Scientist: The target is a DUF2849 domain-containing protein from Mycobacteriaceae, possibly just one domain of it. Its sequence is: MSAHRIDGQLYAIANAGWKHNFRDGAEAQVVYAGKTTPMRGELISDPASVGELAHRCAESYGVKRAQTMLGLKFREPRMPTVEEFADAAAREKIAAIRFTAVH

The binder is a 124-residue nanobody, starting as: DVQLVESGGGLVQPGGSLRLSCAYSGSSYSLYAADWYRQAPGKERELVAGIEVQEGGYADSTNYADSVKGRFTISRDSAKNTVYLQMNSLKPEDTAVYYCNAFFGRRKSAILYWGQGTQVTVSS

Computed backbone of the complex, before any changes:
């Protein structure tokens, strides 16, 4: 499961049970290039919201890269609609974690 | 506290194999997910392979870029705290810096760790 940055926000897309550890929020850290940035992770589980996020990510990657970056297989050789992403999220129980900086 | 070290890169001939390792320490954290990315000079970073740890004894979820399917395998050994990328049938276009990206958690705490990279060069 990989991290995605959209409009300056960091997200992780998840479908395993560990996502539930973020139900009430959790402290987080991002470690990059020897720097640790404190953050807070919050669960996004509403399928419509996850679908919109996934669609935004897919648009930024392009159809070819989006399938790998999101861990999804598109049924048609085109970008899925927001509704198609939302239906997949509901069916596969896909959620997102939004990471925000702590200041 | 978590430390993460990539290793296993190097120079290899076309058709050869390498195994990359992403070893971590930090006894209070569990691995939730890990990904291998790569970036060649002048190219955008791309996801190569990912693994997500499932609950309840289910097998790990894995995914791969189309360009590496059938040649690369992501796996993990929880006893050794290591995620692996087995790379077979290597091609010159696989030349890149490979990064391990790992997501760790425990009760109400998580770490997203970006590795520093290991160079893989495929050349005759």
């Amino acid at each position: 499961m990989s991290a995605h940055r959209i409009d300056g926000q960091l997200y992780a897309i998840a479908n395993a049970g560990w996502k539930h550890n973020f139900r009430d929020g959790a402290e987080a850290q991002v470690v990059y290039a020897g720097k640790t940035t404190p953050m807070r992770g919050e669960l996004i589980s509403d399928p419509a919201s996850v679908g919109e996020l996934a669609h935004r990510c897919a648009e930024s990657y392009g159809v070819k890269r989006a399938q790998t970056m999101l861990g999804l297989k598109f049924r048609e050789p085109r970008m899925p609609t927001v509704e198609e992403f939302a239906d997949a999220a509901a069916r596969e129980k896909i959620a997102a974690i939004r990471f925000t900086a702590v200041h | 506290d978590v430390q993460l070290v990539e290793s296993g890169g190097g120079l290899v001939q076309p058709g050869g194999s390498l195994r990359l390792s992403c070893a971590y320490s930090g006894s209070s954290y569990s691995l939730y997910a890990a990904d291998w990315y790569r970036q060649a000079p002048g190219k955008e970073r791309e996801l190569v392979a990912g693994i997500e740890v499932q609950e309840g004894g289910y097998a790990d979820s894995t995914n791969y870029a189309d360009s590496v399917k059938g040649r690369f395998t992501i796996s993990r050994d929880s006893a050794k705290n290591t995620v692996y990328l087995q790379m077979n049938s290597l091609k010159p276009e696989d030349t890149a810096v490979y990064y391990c990206n790992a997501f760790f958690g425990r009760r109400k705490s998580a770490i997203l760790y970006w590795g520093q990279g290991t160079q893989v060069t495929v050349s005759s």

Where does it sit?

Colleague: Across strands, helices and loops. Numbering sequentially along each chain, with no antibody scheme, CDR3 pairs with the target strand from Glu27 to Val31, all three CDRs meet target Trp18, and the framework covers target Arg65, Thr68 and Met69. These structures and all binding effects, however plausible, are computed rather than measured.

Scientist: Binder Tyr32 contacts target Trp18 and hydrogen-bonds to Asn21, while binder Leu112 rests on target Val30. What happens with Y32K and L112Y?

Colleague: Predicted binding falls sharply, and no reliable pose emerges. Lysine may be a poor substitute for a ring beside target Trp18, though this pair cannot separate the causes.

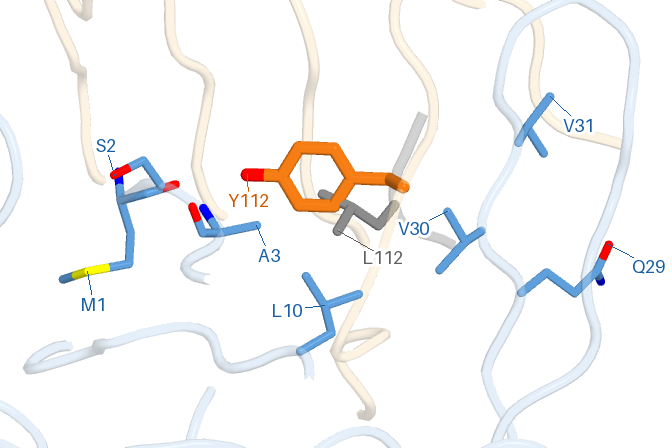
L112Y overlaid on the earlier pose, with the old side chain gray, the new one orange, and target residues, including Leu10 and Val30, blue. Throughout, dashed lines are the polar contacts of just the one model drawn; the text follows the consensus of the predictions, so the two can differ.

Scientist: Binder Gln54 grazes target Asn15, Lys108 and Ala110 pair with the target strand, and Ala110 also touches target Phe22. True or false: Y32Q, Q54L, K108Y and A110D together cost binding.

Colleague: True, the predicted loss is large, with no dependable pose. Putting a charge beside target Phe22 and removing the Tyr32 ring are both plausible causes.

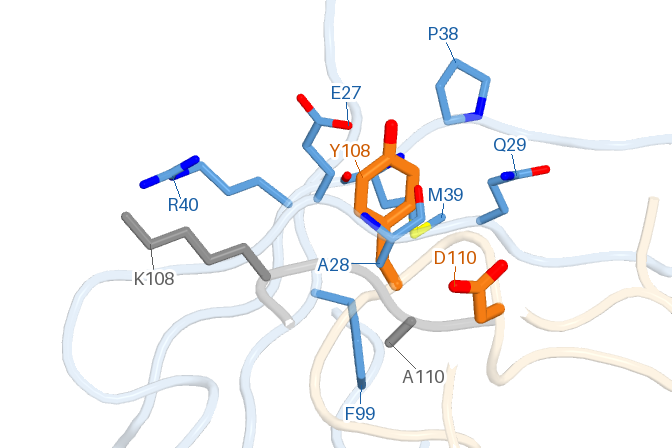
K108Y and A110D overlaid on the earlier pose, near target Glu27, Ala28 and Gln29.

Scientist: Binder Glu55 lies against target Gly17. Describe E55D.

Colleague: Neutral, as modelled. The shorter acid only brushes Gly17, suggesting that contact contributes little.

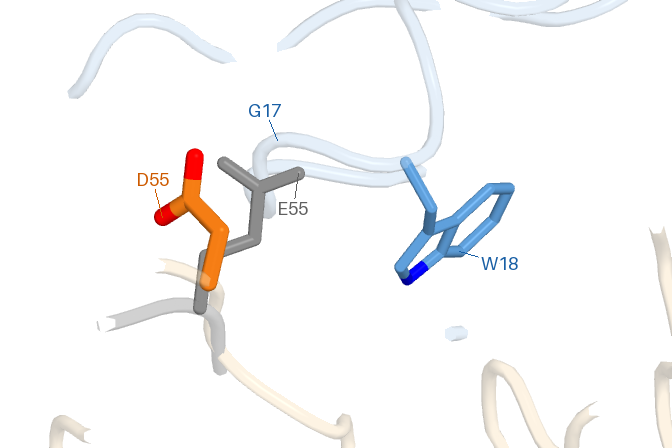
E55D beside target Gly17 and Trp18.

Scientist: Binder Val53 hardly reaches target Ala16 and Trp18. What does V53I do?

Colleague: Predicted binding stays put. Isoleucine touches them just as lightly, so its extra carbon seems to find nothing to fill. The starting design remains the current lead.

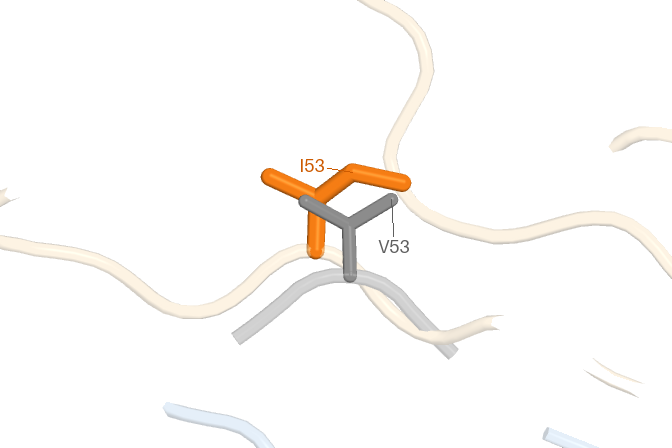
V53I, with no target residue near enough to show.

Scientist: True or false: Y32M with E55H, changing the binder's contacts with target Trp18, Asn21 and Gly17, weakens binding.

Colleague: True, in the prediction. Met32 still meets target Trp18 but loses the hydrogen bonds to it and Asn21, while His55 makes no lasting contact. Hydrophobic contact alone may not replace what tyrosine offers.

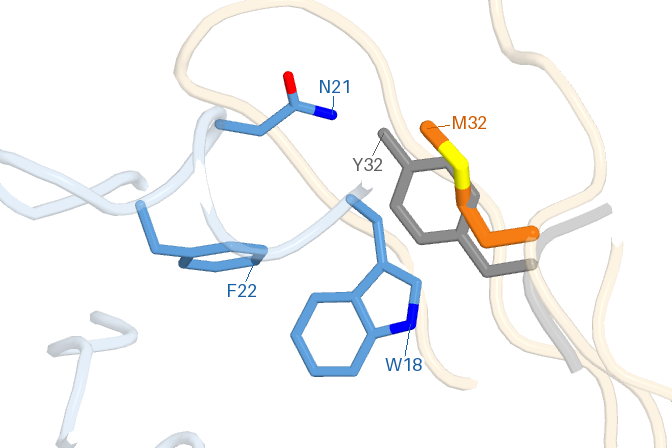
Y32M beside target Trp18, Asn21 and Phe22.

Scientist: Binder Ile111, Leu112 and Tyr113 sit on target Gln29, Val30 and Val31, respectively. A verdict on I111M, L112F and Y113N, plus E55I beside target Gly17?

Colleague: Decline, and a large predicted one. Yet Phe112 adds target Met1 and Leu10, Met111 adds Val31, Ile55 adds Trp18, and Asn113 keeps Val31. The contacts don't explain the loss, so touching more is no guarantee.

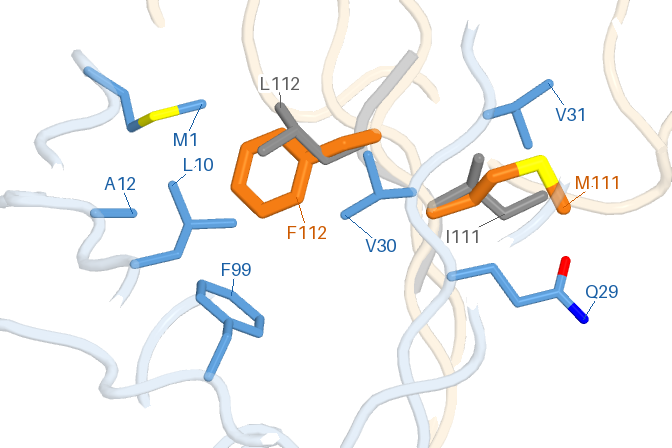
L112F and I111M near target Met1, Leu10 and Gln29 to Val31.

Scientist: Binder Tyr58 has no stable target contact, and Lys108 bonds to target Glu27 backbone to backbone. What happens with Y58K and K108V?

Colleague: Predicted binding increases, making this the current lead. Lys58 still has no steady partner, Val108 keeps the backbone bond, and binder Glu52 gains packing against target Asn15. Neither substitution's own contacts explain the gain.

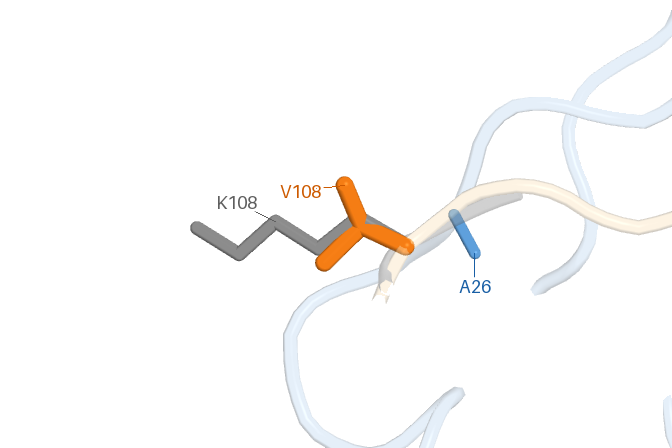
K108V beside target Ala26.

Scientist: Binder Tyr32 now touches target Phe22 as well as Trp18 and Asn21. True or false: Y32W costs binding.

Colleague: True, modelled binding drops. Tryptophan lies against all three but loses the hydrogen bonds to Asn21 and Trp18. A larger ring apparently cannot make up for them.

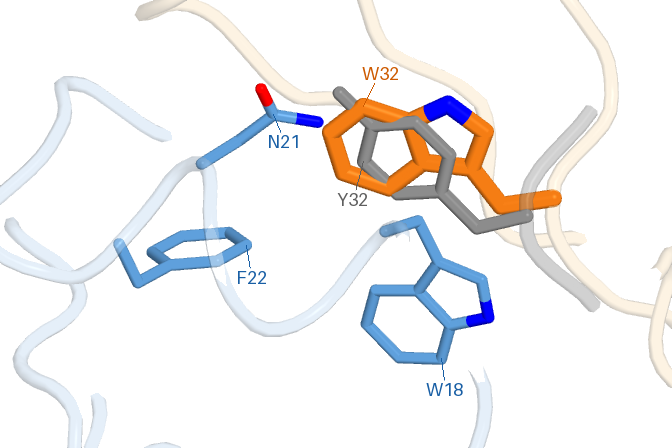
Y32W among target Trp18, Asn21 and Phe22.

Scientist: Binder Asp35 skims the target's first three residues, and Phe103 nestles among target Met1, Trp18, Phe22 and Phe99. A verdict on D35H with F103S?

Colleague: Decline, predicted to be steep, with no trustworthy pose. Small, polar serine probably leaves that hydrophobic patch unfilled, though His35 may contribute.

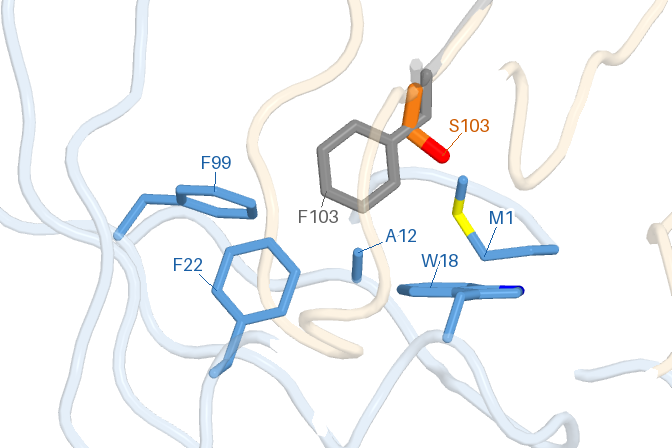
F103S overlaid on the earlier pose, among target Met1, Trp18, Phe22 and Phe99.

Scientist: What about F103I in that same patch, with E55D, V108K and S109K? Binder Glu55 grazes target Gly17, Val108 bonds to target Glu27, and Ser109 scarcely reaches it.

Colleague: Predicted binding increases, and this becomes the current lead. Lys109 now leans on target Glu27, Lys108 keeps the backbone bond, Asp55 meets target Gly17, and Ile103 only brushes target Met1, Ala12 and Trp18. Positive charge near Glu27 may help, but no single substitution can take the credit.

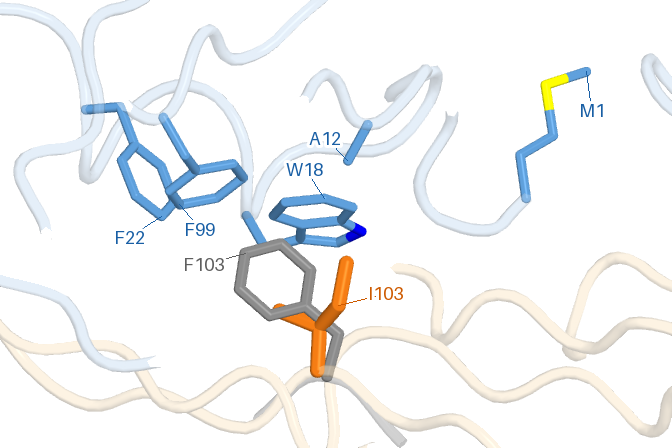
F103I near target Met1, Ala12, Trp18 and Phe22.

Scientist: Binder Leu112 touches target Val30 and Phe99. True or false: L112Y alone costs binding.

Colleague: False, predicted binding is retained, and the current lead stands. Tyr112 also reaches target Met1, Ala3 and Leu10, perhaps offset by packing lost elsewhere. That tolerance points toward Y32K as the trouble in the first variant.

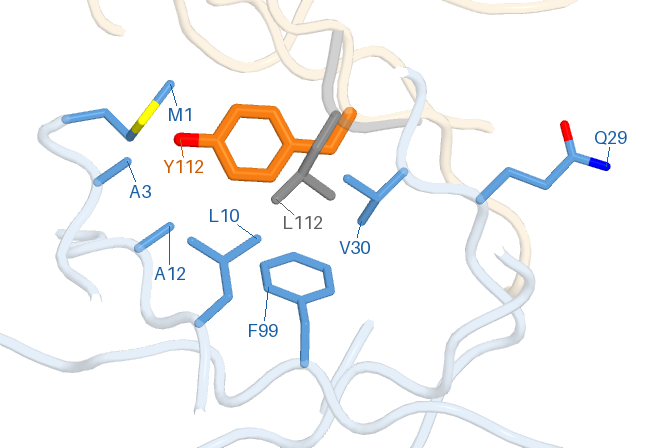
L112Y among target Met1, Ala3, Leu10, Val30 and Phe99.

Scientist: A verdict on I103P, K109Y, L112F and Y113G? The old residues touch target Trp18 lightly, then Glu27, Val30 and Val31.

Colleague: Decline, a severe one as computed, without a credible pose. Proline removes a backbone hydrogen-bond donor and glycine adds flexibility, so either could unsettle the CDR3 strand.

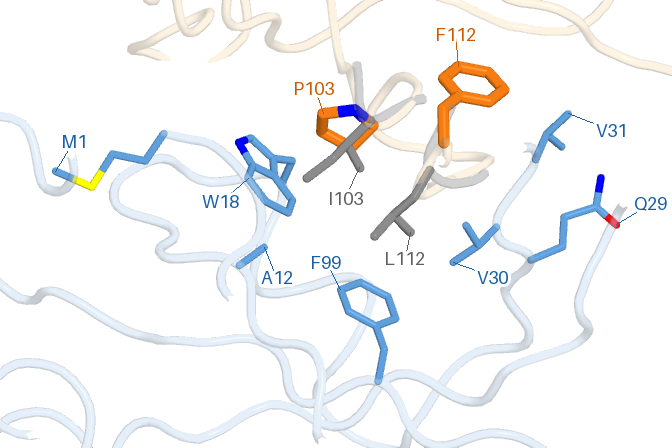
L112F and I103P overlaid on the earlier pose, near target Trp18, Val30 and Phe99.

Scientist: Binder Val53 skims target Ala16 and Trp18, while Ala110 meets target Phe22 and pairs with Glu27 and Gln29. What happens with V53P and A110G?

Colleague: Expected binding falls sharply, and the binder has no convincing placement. Glycine removes the methyl facing Phe22, while proline might distort CDR2 next to binder Glu52.

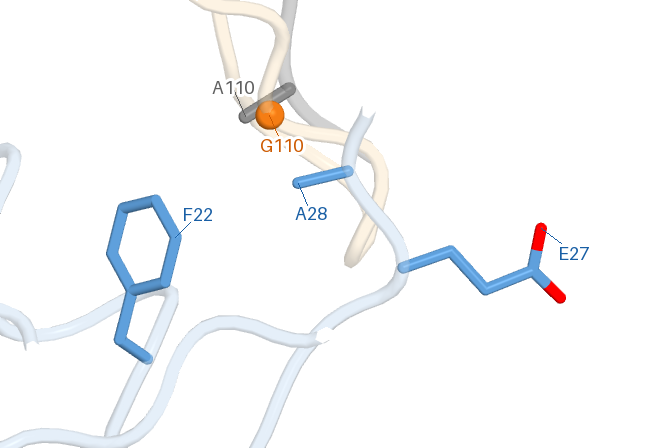
A110G overlaid on the earlier pose, near target Phe22, Glu27 and Ala28.

Scientist: Binder Asp55 rests on target Gly17, and Ile103 lightly touches the hydrophobic patch. True or false: D55E with I103L costs binding.

Colleague: False, it is predicted to hold about level, so the current lead stays. Glu55 keeps target Gly17 and Leu103 meets Trp18, but binder Asp35 loses its hold on target Ser2. These may cancel out.

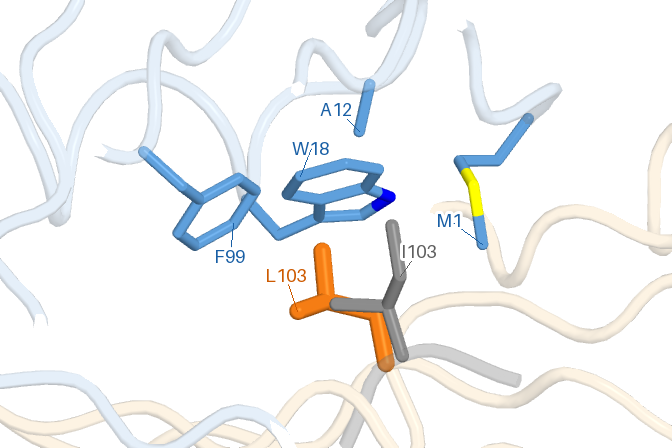
I103L near target Met1, Ala12, Trp18 and Phe99.

Scientist: Binder Tyr113 lies on target Val31. A verdict on Y113I?

Colleague: Improvement, as predicted, and it joins the current lead. Ile113 keeps target Val31, binder Ile111 now reaches it too, and binder Ala33 and Ile103 settle against target Trp18. Beta-branched isoleucine favors strands and suits a valine neighbor, which may steady the pairing.

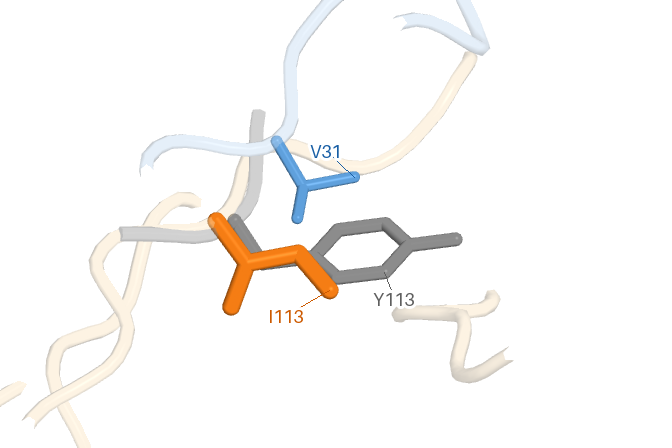
Y113I against target Val31.

Scientist: Binder Tyr32 bonds to target Asn21, Val53 grazes Ala16, Ile103 contacts Met1, Trp18 and Phe22, and Lys108 pairs with Glu27. What do Y32F, V53I, I103F and K108S do?

Colleague: Predicted binding decreases greatly. Phe103 adds target Phe99 and Ser108 gains a backbone bond to target Asn21, but Phe32 has no hydroxyl for Asn21, and binder Asp35 loses target Met1 and Ser2. Those losses may outweigh the additions.

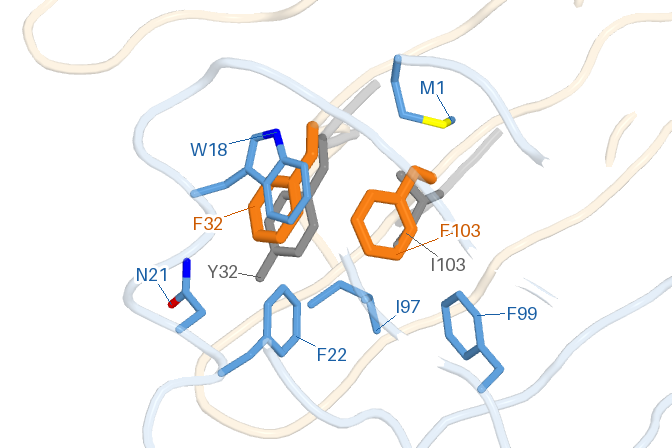
I103F and Y32F near target Trp18, Asn21, Phe22 and Phe99.

Scientist: Binder Lys109 touches target Glu27, and Ile111 spans target Gln29 and Val31. True or false: K109S and I111L, with Y32F and V53L near target Trp18, cost binding.

Colleague: True, computed binding weakens. Phe32 touches target Asn21 without a hydrogen bond, Ser109 hardly reaches Glu27, Leu111 loses Val31, and Leu53 stays peripheral. Several small losses probably add up.

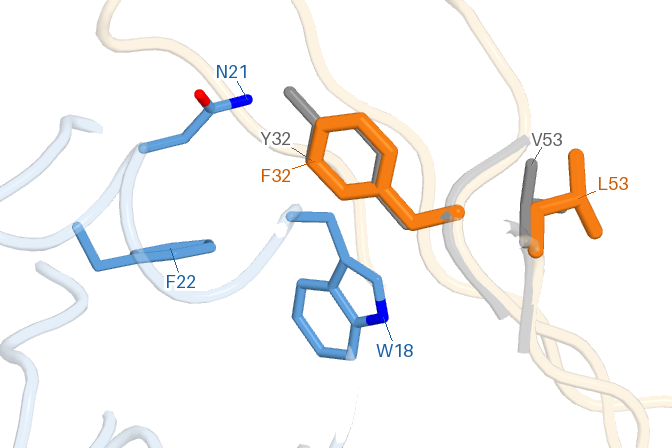
Y32F and V53L with target Trp18, Asn21 and Phe22.

Scientist: Binder Glu52 hydrogen-bonds to target Trp18 and the backbones of Met1, Asn15 and Ala16. A verdict on E52P, with Y32V and I103T around target Trp18 and K108R at Glu27?

Colleague: Decline, predicted to be large, with no reliable pose. Proline cannot supply glutamate's hydrogen bonds, and the smaller Val32 and Thr103 would likely cover Trp18 poorly.

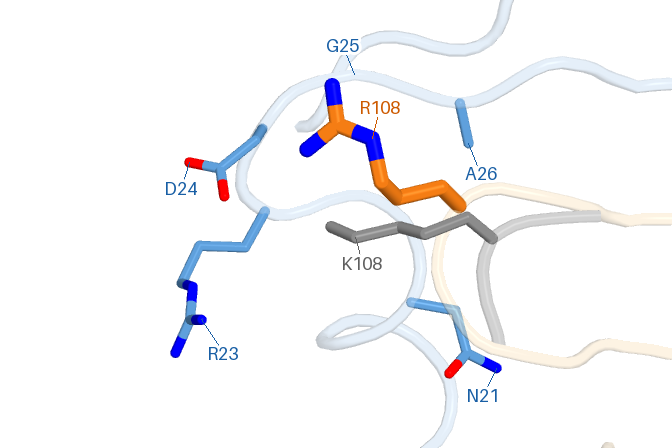
K108R overlaid on the earlier pose, near target Asn21, Arg23 and Asp24.

Scientist: Binder Ile103 contacts target Met1, Trp18 and Phe22. What happens with I103L alone?

Colleague: Predicted binding decreases. Leu103 keeps Met1 and Trp18 but misses Phe22, and binder Glu52 and Asp35 lose hydrogen bonds to target Trp18 and Ser2, respectively. Leucine was tolerated earlier alongside D55E, perhaps because isoleucine fitted only loosely before Y113I.

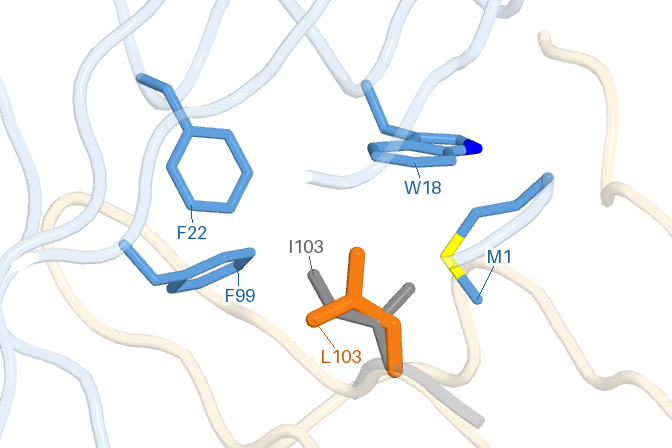
I103L among target Met1, Trp18, Phe22 and Phe99.

Scientist: Which design comes out best overall?

Colleague: The one carrying E55D, Y58K, F103I, S109K and Y113I, with position 108 back to lysine. It is predicted to bind far better than the start: DVQLVESGGGLVQPGGSLRLSCAYSGSSYSLYAADWYRQAPGKERELVAGIEVQDGGKADSTNYADSVKGRFTISRDSAKNTVYLQMNSLKPEDTAVYYCNAIFGRRKKAILIWGQGTQVTVSS

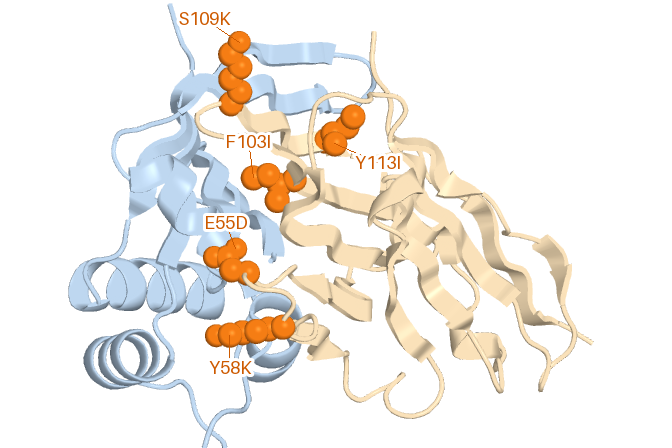
The final complex, with the target pale blue, the binder pale orange, and side chains that differ from the start as orange spheres.

Scientist: So what does this target want from a binder?

Colleague: The predictions favor a CDR3 strand paired with target Glu27 to Val31. On the binder, that means small Ala110 facing target Phe22, isoleucines at 111 and 113 around target Val31, and leucine or tyrosine at 112. Lys109 beside target Glu27 may help, but only Ile113 shows a gain in isolation.

Around target Trp18, they favor binder Tyr32 with both ring and hydroxyl, the hydrogen-bonding Glu52, and a branched hydrophobic Ile103. Binder Asp35 holds the target's N-terminus, and the unvaried framework residues Glu44 and Leu47 supply a salt bridge to target Arg65 and packing against Thr68 and Met69. Binder positions 53 and 55 accept conservative changes.

The predictions argue against replacing binder Tyr32 or adding bulk merely to gain contacts. They also disfavor proline at 52, 53 or 103, glycine or aspartate in the pairing strand, and small polar residues at 103, although those warnings all come from combined substitutions.